# Side-chain chemistry at a minibinder interface with TusB

This site on TusB, a sulfurtransferase complex subunit from Gammaproteobacteria, posed a problem of mixed chemistry. A helix displayed aromatic and aliphatic side chains among polar ones, with an acidic residue nearby and backbone groups available in the adjoining loop and strand. A binder had to cover the greasy surface while offering partners to any polar groups it shielded from water.

Target sequence: MLYTIASSPFNCDLAAIVSLLTPEDEVLLIQDGVLAATNAGYYLAMLQEKGVNIFALKDDVEARGLQTVLSTDVPQLTYQQFVLLTVKHSQHFAW

Starting minibinder: SSRRLRRRVRRAAEKAAKGGAWRWAKVMIGFLDGAETAEDARMIFSIHMEYRRKVEEEEAARAAQ

Every structure and outcome here reflects how a prediction model saw the interface, and none was measured in a lab.

In the starting design, the binder's second helix laid Trp22, Ala25, Ile29 and Leu32 along the target helix between Tyr79 and Val87, and its Asp33 hydrogen-bonded to target Gln80. The binder's third helix contributed Ala41, Arg42, Phe45, His48, Arg52 and Glu56, spanning the target from Asp59 to His92. Each design below carried one edit and was compared with the template, meaning the best design up to that point.

## 1. Histidine in place of Glu56

With histidine in place of the binder's Glu56, predicted binding was essentially unchanged. Glutamate had rested against target Gln91 and His92 and hydrogen-bonded to the His92 backbone. Histidine kept both neighbours, added Ser90, and bonded to His92 and the Ser90 backbone. Elsewhere, binder Arg52 lost its bond to His92, and binder Ala21 took over from Ala25 against target Val87. Gains and losses apparently cancelled, and the starting design remained the template.

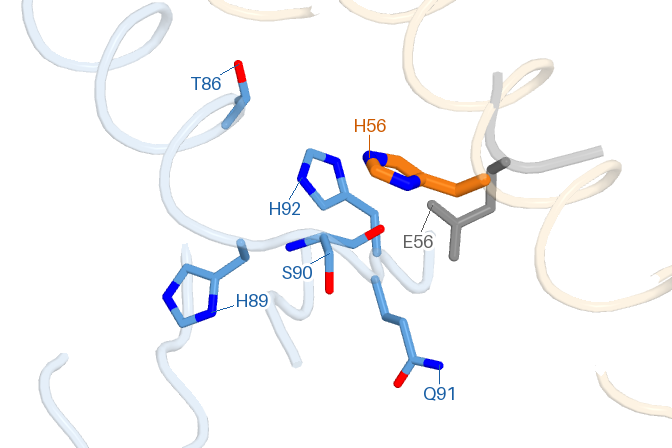
Histidine (orange) in place of Glu56 (gray), with target Thr86, His89, Ser90, Gln91 and His92 in blue. Each close-up shows one of several predicted models, with close polar atoms joined by dashes; a bond that most other predictions lack is treated as absent in the text.

## 2. Glutamate in place of Arg52

Glutamate in place of Arg52, on the binder's third helix, weakened predicted binding. Arginine had lain against target Thr86 and His92, hydrogen-bonding to His92 and the backbone of His89. The variant could not be placed with confidence. Glutamate is shorter and cannot donate hydrogen bonds to backbone carbonyls, which may explain the loss. Arginine stayed.

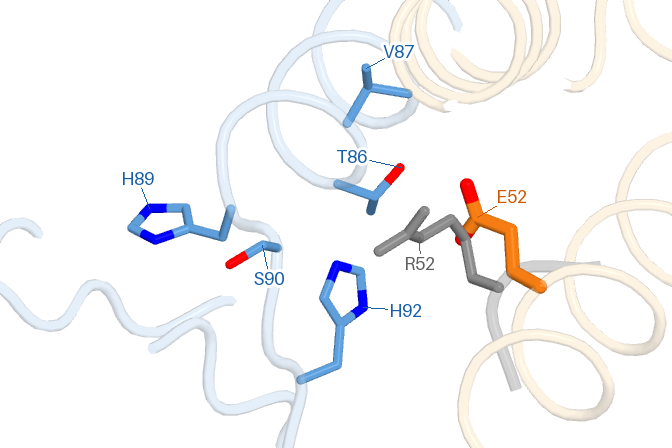
Glutamate in place of Arg52, laid onto the earlier pose beside target Thr86, Val87, His89, Ser90 and His92.

## 3. Serine in place of Phe45

The modelled interface deteriorated with serine in place of the binder's Phe45. The ring had reached from the third helix to a hydrophobic cluster of target Tyr79, Phe82 and Val83, and without it no reliable arrangement emerged. A small, polar serine would probably leave much of that patch uncovered. The edit was dropped.

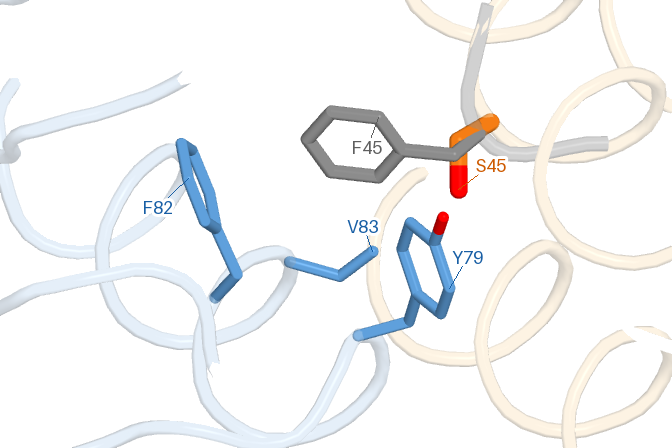
Serine in place of Phe45, superimposed on the earlier pose with target Tyr79, Phe82 and Val83.

## 4. Leucine in place of Ile29

Predicted binding was weaker with leucine in place of Ile29, on the binder's second helix. Isoleucine had nestled against target Gln80, Val83 and Leu84, whereas the leucine variant's position on the target was uncertain. The two side chains match in size but branch at different carbons, suggesting that shape mattered here. The template kept isoleucine.

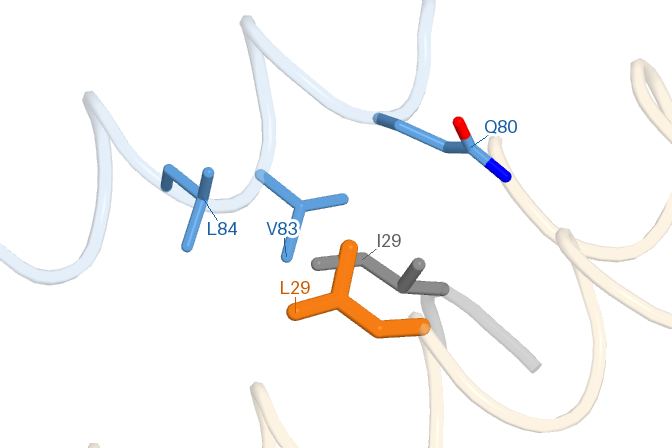
Leucine in place of Ile29, with target Gln80, Val83 and Leu84.

## 5. Leucine in place of Arg42

Leucine in place of the binder's Arg42 gave weaker predicted binding. This third-helix arginine had formed the starting interface's salt bridge to target Asp59. The variant yielded no trustworthy complex, plausibly because a hydrocarbon side chain offers a carboxylate neither an opposite charge nor a hydrogen bond. The edit was not carried forward.

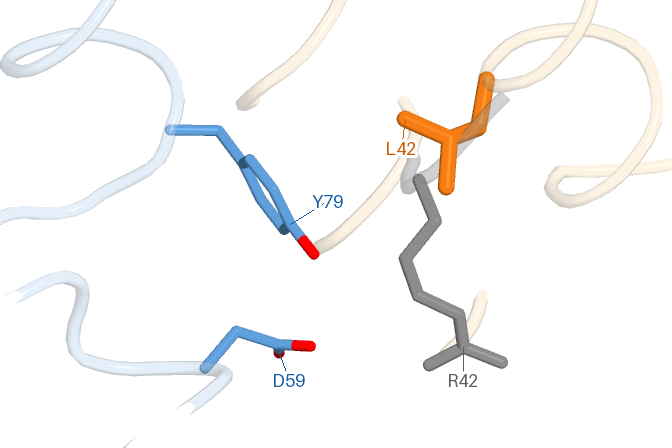
Leucine in place of Arg42, laid onto the earlier pose near target Asp59 and Tyr79.

## 6. Arginine in place of Ala41

With arginine in place of Ala41, on the binder's third helix, the modelled interface improved. Alanine had touched only target Tyr79. Arginine preserved that contact and added a salt bridge to target Asp59, so its long carbon stem and charged tip seemed well matched to a ring beside an acid. Binder Met49 also came against target Thr86, while binder Ala25 drew away from Val87 and binder Arg52 lost its bond to His92. This design became the template.

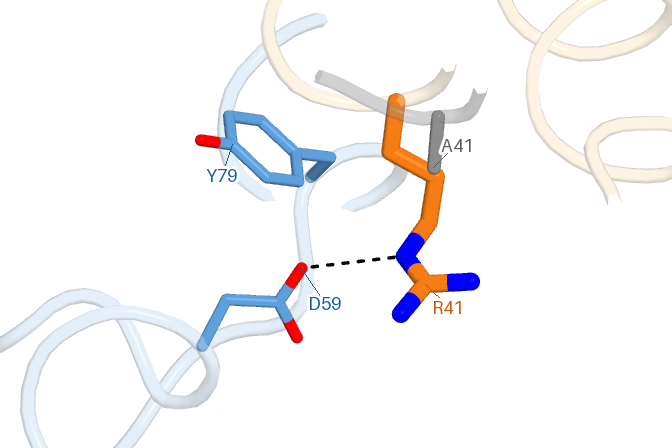
Arginine in place of Ala41, with target Asp59 and Tyr79.

## 7. Aspartate in place of Phe45

Aspartate in place of the binder's Phe45 made predicted binding much weaker. The edit removed the ring that had covered target Tyr79, Phe82 and Val83, and the variant had no dependable placement. A carboxylate is costly to strip of water, and this nonpolar patch presumably offered little in return. Phenylalanine was retained.

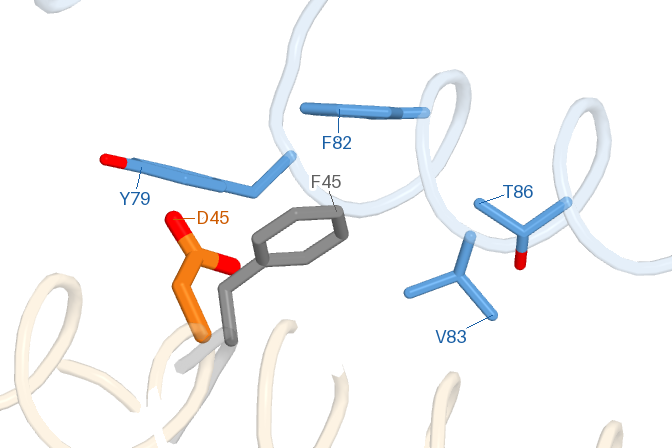
Aspartate in place of Phe45, overlaid on the earlier pose with target Tyr79, Phe82, Val83 and Thr86.

## 8. Methionine in place of Ala25

With methionine in place of Ala25, on the binder's second helix, the modelled interface deteriorated. Alanine had only grazed target Val83, Leu84 and Val87. Methionine pressed against them, and the backbone of binder Leu32 gained a hydrogen bond to target Gln80. These added contacts did not explain the result, although crowding by the larger side chain was one possibility. Alanine stayed in the template.

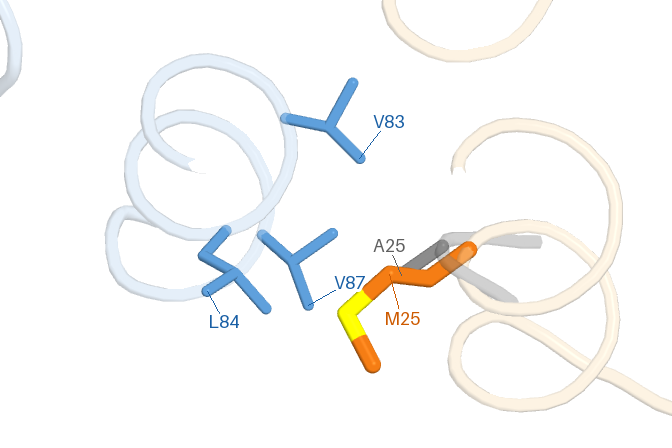
Methionine in place of Ala25, with target Val83, Leu84 and Val87.

## 9. Valine in place of Arg41

Predicted binding was far weaker with valine in place of the binder's Arg41. Arginine had paired with target Asp59 while leaning on Tyr79, and no convincing complex formed without it. Valine cannot make that salt bridge, and its branching close to the backbone also tends to suit helices poorly. The template was unchanged.

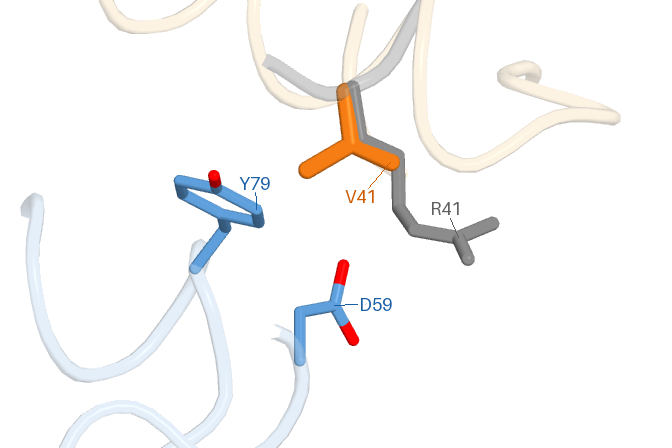
Valine in place of Arg41, laid onto the earlier pose beside target Asp59 and Tyr79.

## 10. Leucine in place of Arg41

The modelled interface deteriorated sharply with leucine in place of the binder's Arg41. The contacts with target Asp59 and Tyr79 gave way to an uncertain arrangement. Leucine is comfortable in helices, so poor helix formation was an unlikely common cause at this position, and the missing charge was a better candidate. The edit was set aside.

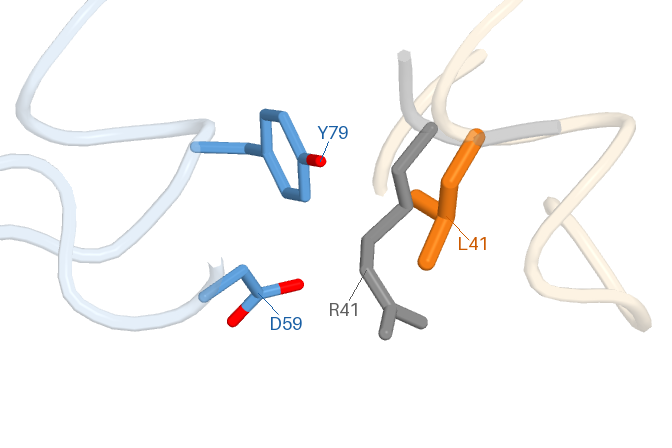
Leucine in place of Arg41, with target Asp59 and Tyr79.

## 11. Leucine in place of Phe45

Leucine in place of the binder's Phe45 weakened predicted binding. It still met target Tyr79 and Phe82 but no longer reached Val83. Other binder residues adjusted: Met49 moved from target Thr86 to Phe82, Leu32 lost target Gln80, and Arg52 gained a hydrogen bond to target His92 as Glu56 lost one. Unlike serine or aspartate, leucine supported a defined complex. Hydrophobicity therefore seemed enough to hold the arrangement, while the broader ring covered the patch better. Phenylalanine stayed.

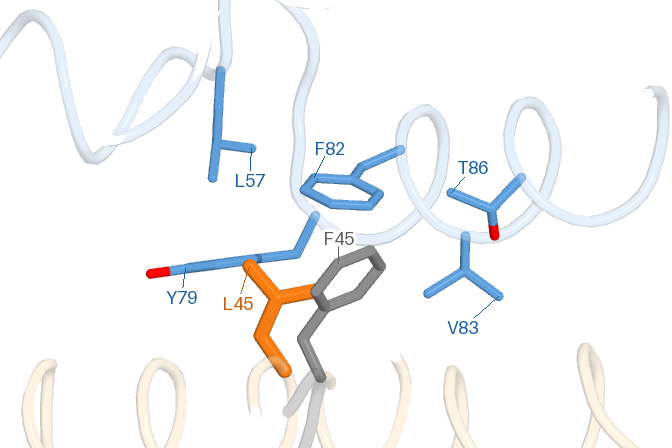
Leucine in place of Phe45, with target Leu57, Tyr79, Phe82, Val83 and Thr86.

## 12. Threonine in place of Ile29

With threonine in place of the binder's Ile29, predicted binding became much weaker. The variant could not be reliably located on the target. Threonine branches at the same carbon as isoleucine, but it is smaller and carries a hydroxyl, so it probably could not reproduce the packing against target Gln80, Val83 and Leu84. The edit was discarded.

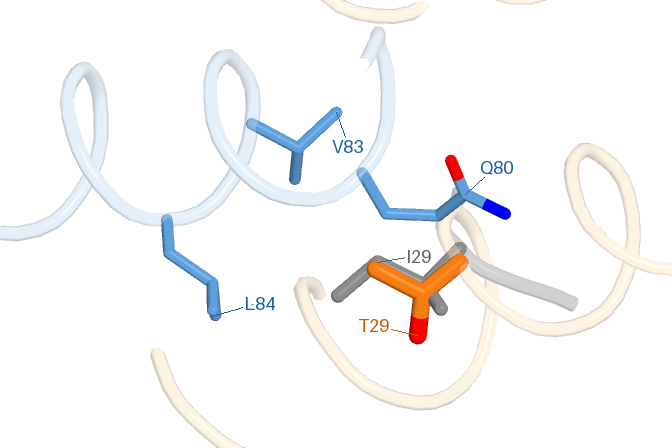
Threonine in place of Ile29, with target Gln80, Val83 and Leu84.

## 13. Leucine in place of Ile29, alongside Arg41

Leucine in place of the binder's Ile29, now on the template carrying Arg41, caused a large deterioration of the modelled interface. As in design 4, no credible arrangement replaced isoleucine's fit against target Gln80, Val83 and Leu84. Together with threonine, this suggested that the position needed both isoleucine's shape and its nonpolar bulk. Isoleucine was kept.

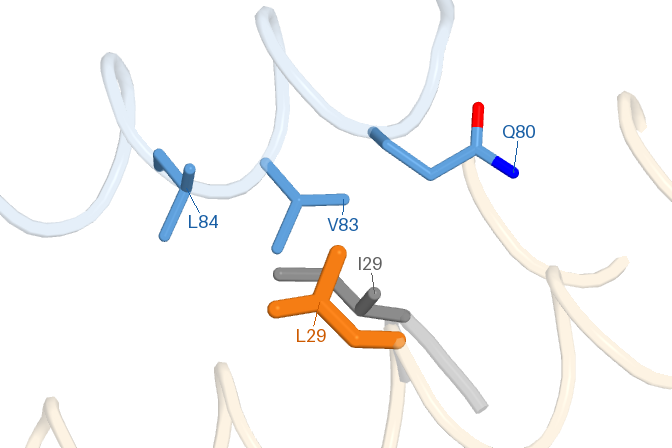
Leucine in place of Ile29, beside target Gln80, Val83 and Leu84.

## 14. Isoleucine in place of Arg41

Isoleucine in place of the binder's Arg41 left predicted binding far weaker. Like valine and leucine, it could not supply arginine's salt bridge to target Asp59, and the binder's placement was doubtful. Alanine had also lacked the bridge yet had sat against target Tyr79, so nonpolar bulk beside the acid may have carried a further cost. The template kept arginine.

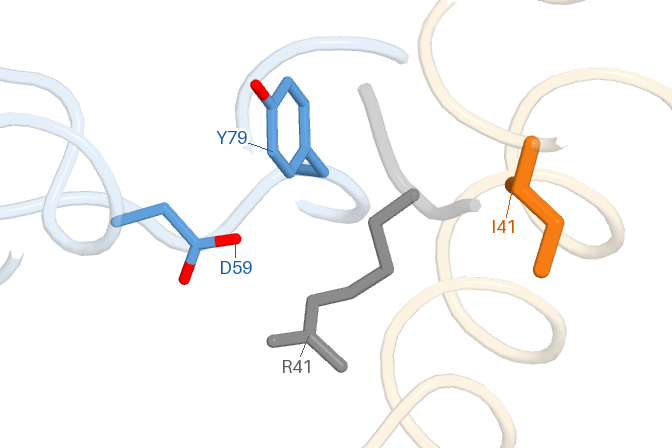
Isoleucine in place of Arg41, superimposed on the earlier pose with target Asp59 and Tyr79.

## 15. Serine in place of Arg52

Predicted binding was weaker with serine in place of the binder's Arg52. In this template, arginine had hydrogen-bonded to the backbone of target Thr86 and rested on His92. Serine made only a hydrogen bond to His92. Binder Phe45 also lost target Val83, and binder Met49 shifted from Thr86 to Phe82. As with glutamate, the likely shortcoming was the lack of a long donor able to reach the target backbone. Arginine remained.

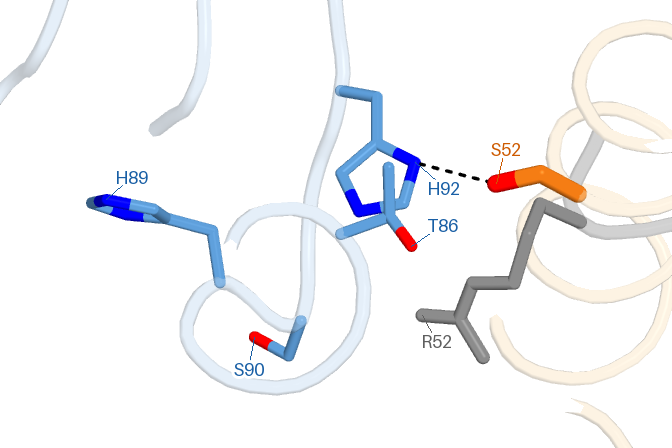
Serine in place of Arg52, with target Thr86, His89, Ser90 and His92.

## 16. Leucine in place of Ala21

Leucine in place of Ala21, on the binder's second helix, gave stronger predicted binding. Alanine had scarcely reached target Val87, whereas leucine settled against it, probably burying more nonpolar surface at the edge of the site. Binder Arg52 gained a hydrogen bond to the backbone of target Ser90, while binder Met28 and Glu56 stopped packing against Val83 and His92, respectively. Leu21 joined Arg41 in the template.

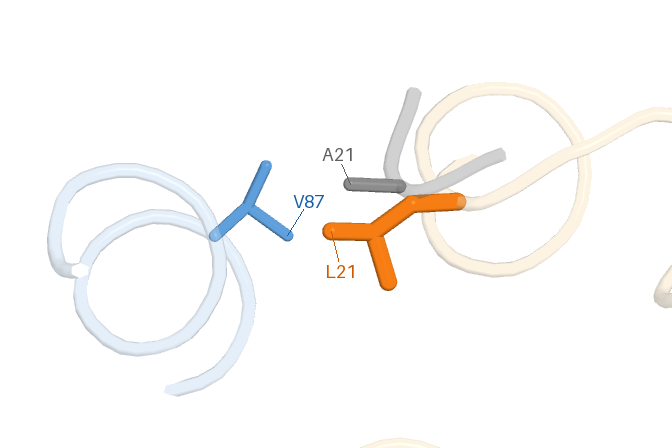
Leucine in place of Ala21, with target Val87.

## 17. Leucine in place of Glu56

The modelled interface improved with leucine in place of the binder's Glu56. Glutamate had touched target Gln91 and hydrogen-bonded to both the backbone and side chain of His92, whereas leucine merely brushed Ser90. The contacts did not account for the gain. Exposed hydrogen bonds compete with water and may have been worth little here. The edit was carried forward.

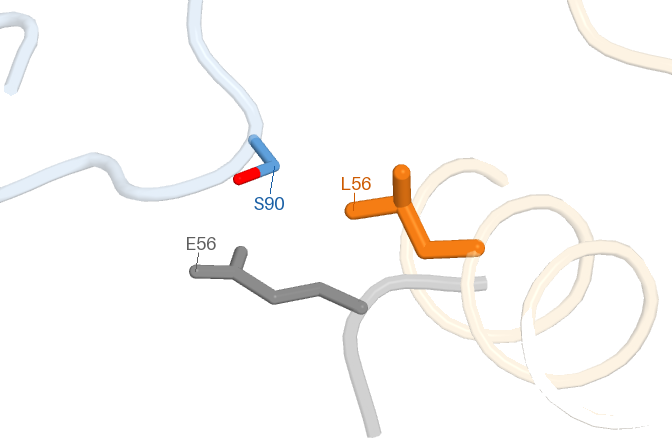
Leucine in place of Glu56 near target Ser90, with the old binder laid onto the new pose.

## 18. Leucine in place of Trp24

With leucine in place of Trp24, on the binder's second helix, predicted binding was much stronger. Neither side chain made lasting contact with the target, and the only contact change was that binder Leu21 came away from target Val87. The interface thus offered no explanation. An effect on how the binder's own helices fitted together was possible but unproven. The edit was kept.

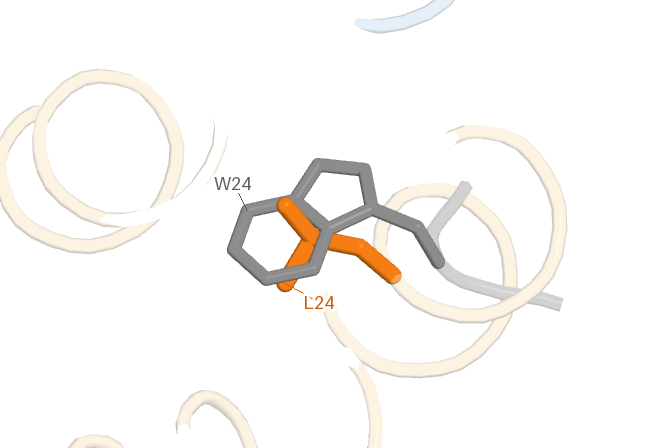
Leucine in place of Trp24, with no target residue near enough to be drawn.

## The resulting binder

Design 18 was the best overall, with predicted binding far stronger than at the start and a confidently modelled interface. It carried leucine in place of Ala21, Trp24 and Glu56, and arginine in place of Ala41.

Final sequence: SSRRLRRRVRRAAEKAAKGGLWRLAKVMIGFLDGAETAEDRRMIFSIHMEYRRKVLEEEAARAAQ

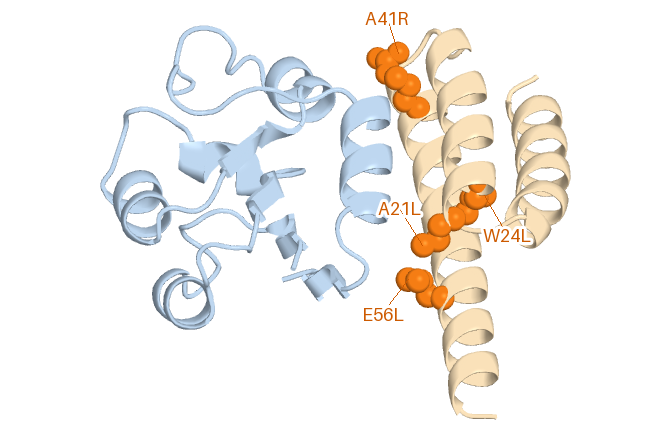
The whole final complex, with TusB in pale blue, the binder in pale orange and the side chains that differ from the start as orange spheres.

## What TusB wants from a binder

The predictions favored a closely fitted hydrophobic centre. Binder position 45 did best with phenylalanine, which in the final model covered target Tyr79, Phe82, Val83 and Thr86. Position 29 did best with isoleucine, against target Gln80, Val83 and Leu84. Around them, binder Trp22, Leu32, Ala38 and Met49 added packing, and binder Asp33 and His48 hydrogen-bonded to target Gln80 and Thr86, although no edit tested these supporting positions.

On either side of that centre, the predictions favored arginine: at binder positions 41 and 42 near target Asp59, and at 52 as a long donor to the backbone of target Thr86, His89 and Ser90. Only Arg41 held the salt bridge in the final model, and Arg42 was tested only before Arg41 was present. Leucine was preferred at binder positions 21, 24 and 56, though none of these made firm target contact in the end.

The choices to avoid, by the same predictions, were polar side chains or even leucine at 29 and 45, branched hydrocarbons at 41 and 42, short or acidic residues at 52, and methionine at 25. Extra contacts alone were a poor guide, since methionine at 25 added them and weakened predicted binding, while leucine at 56 gave some up and strengthened it.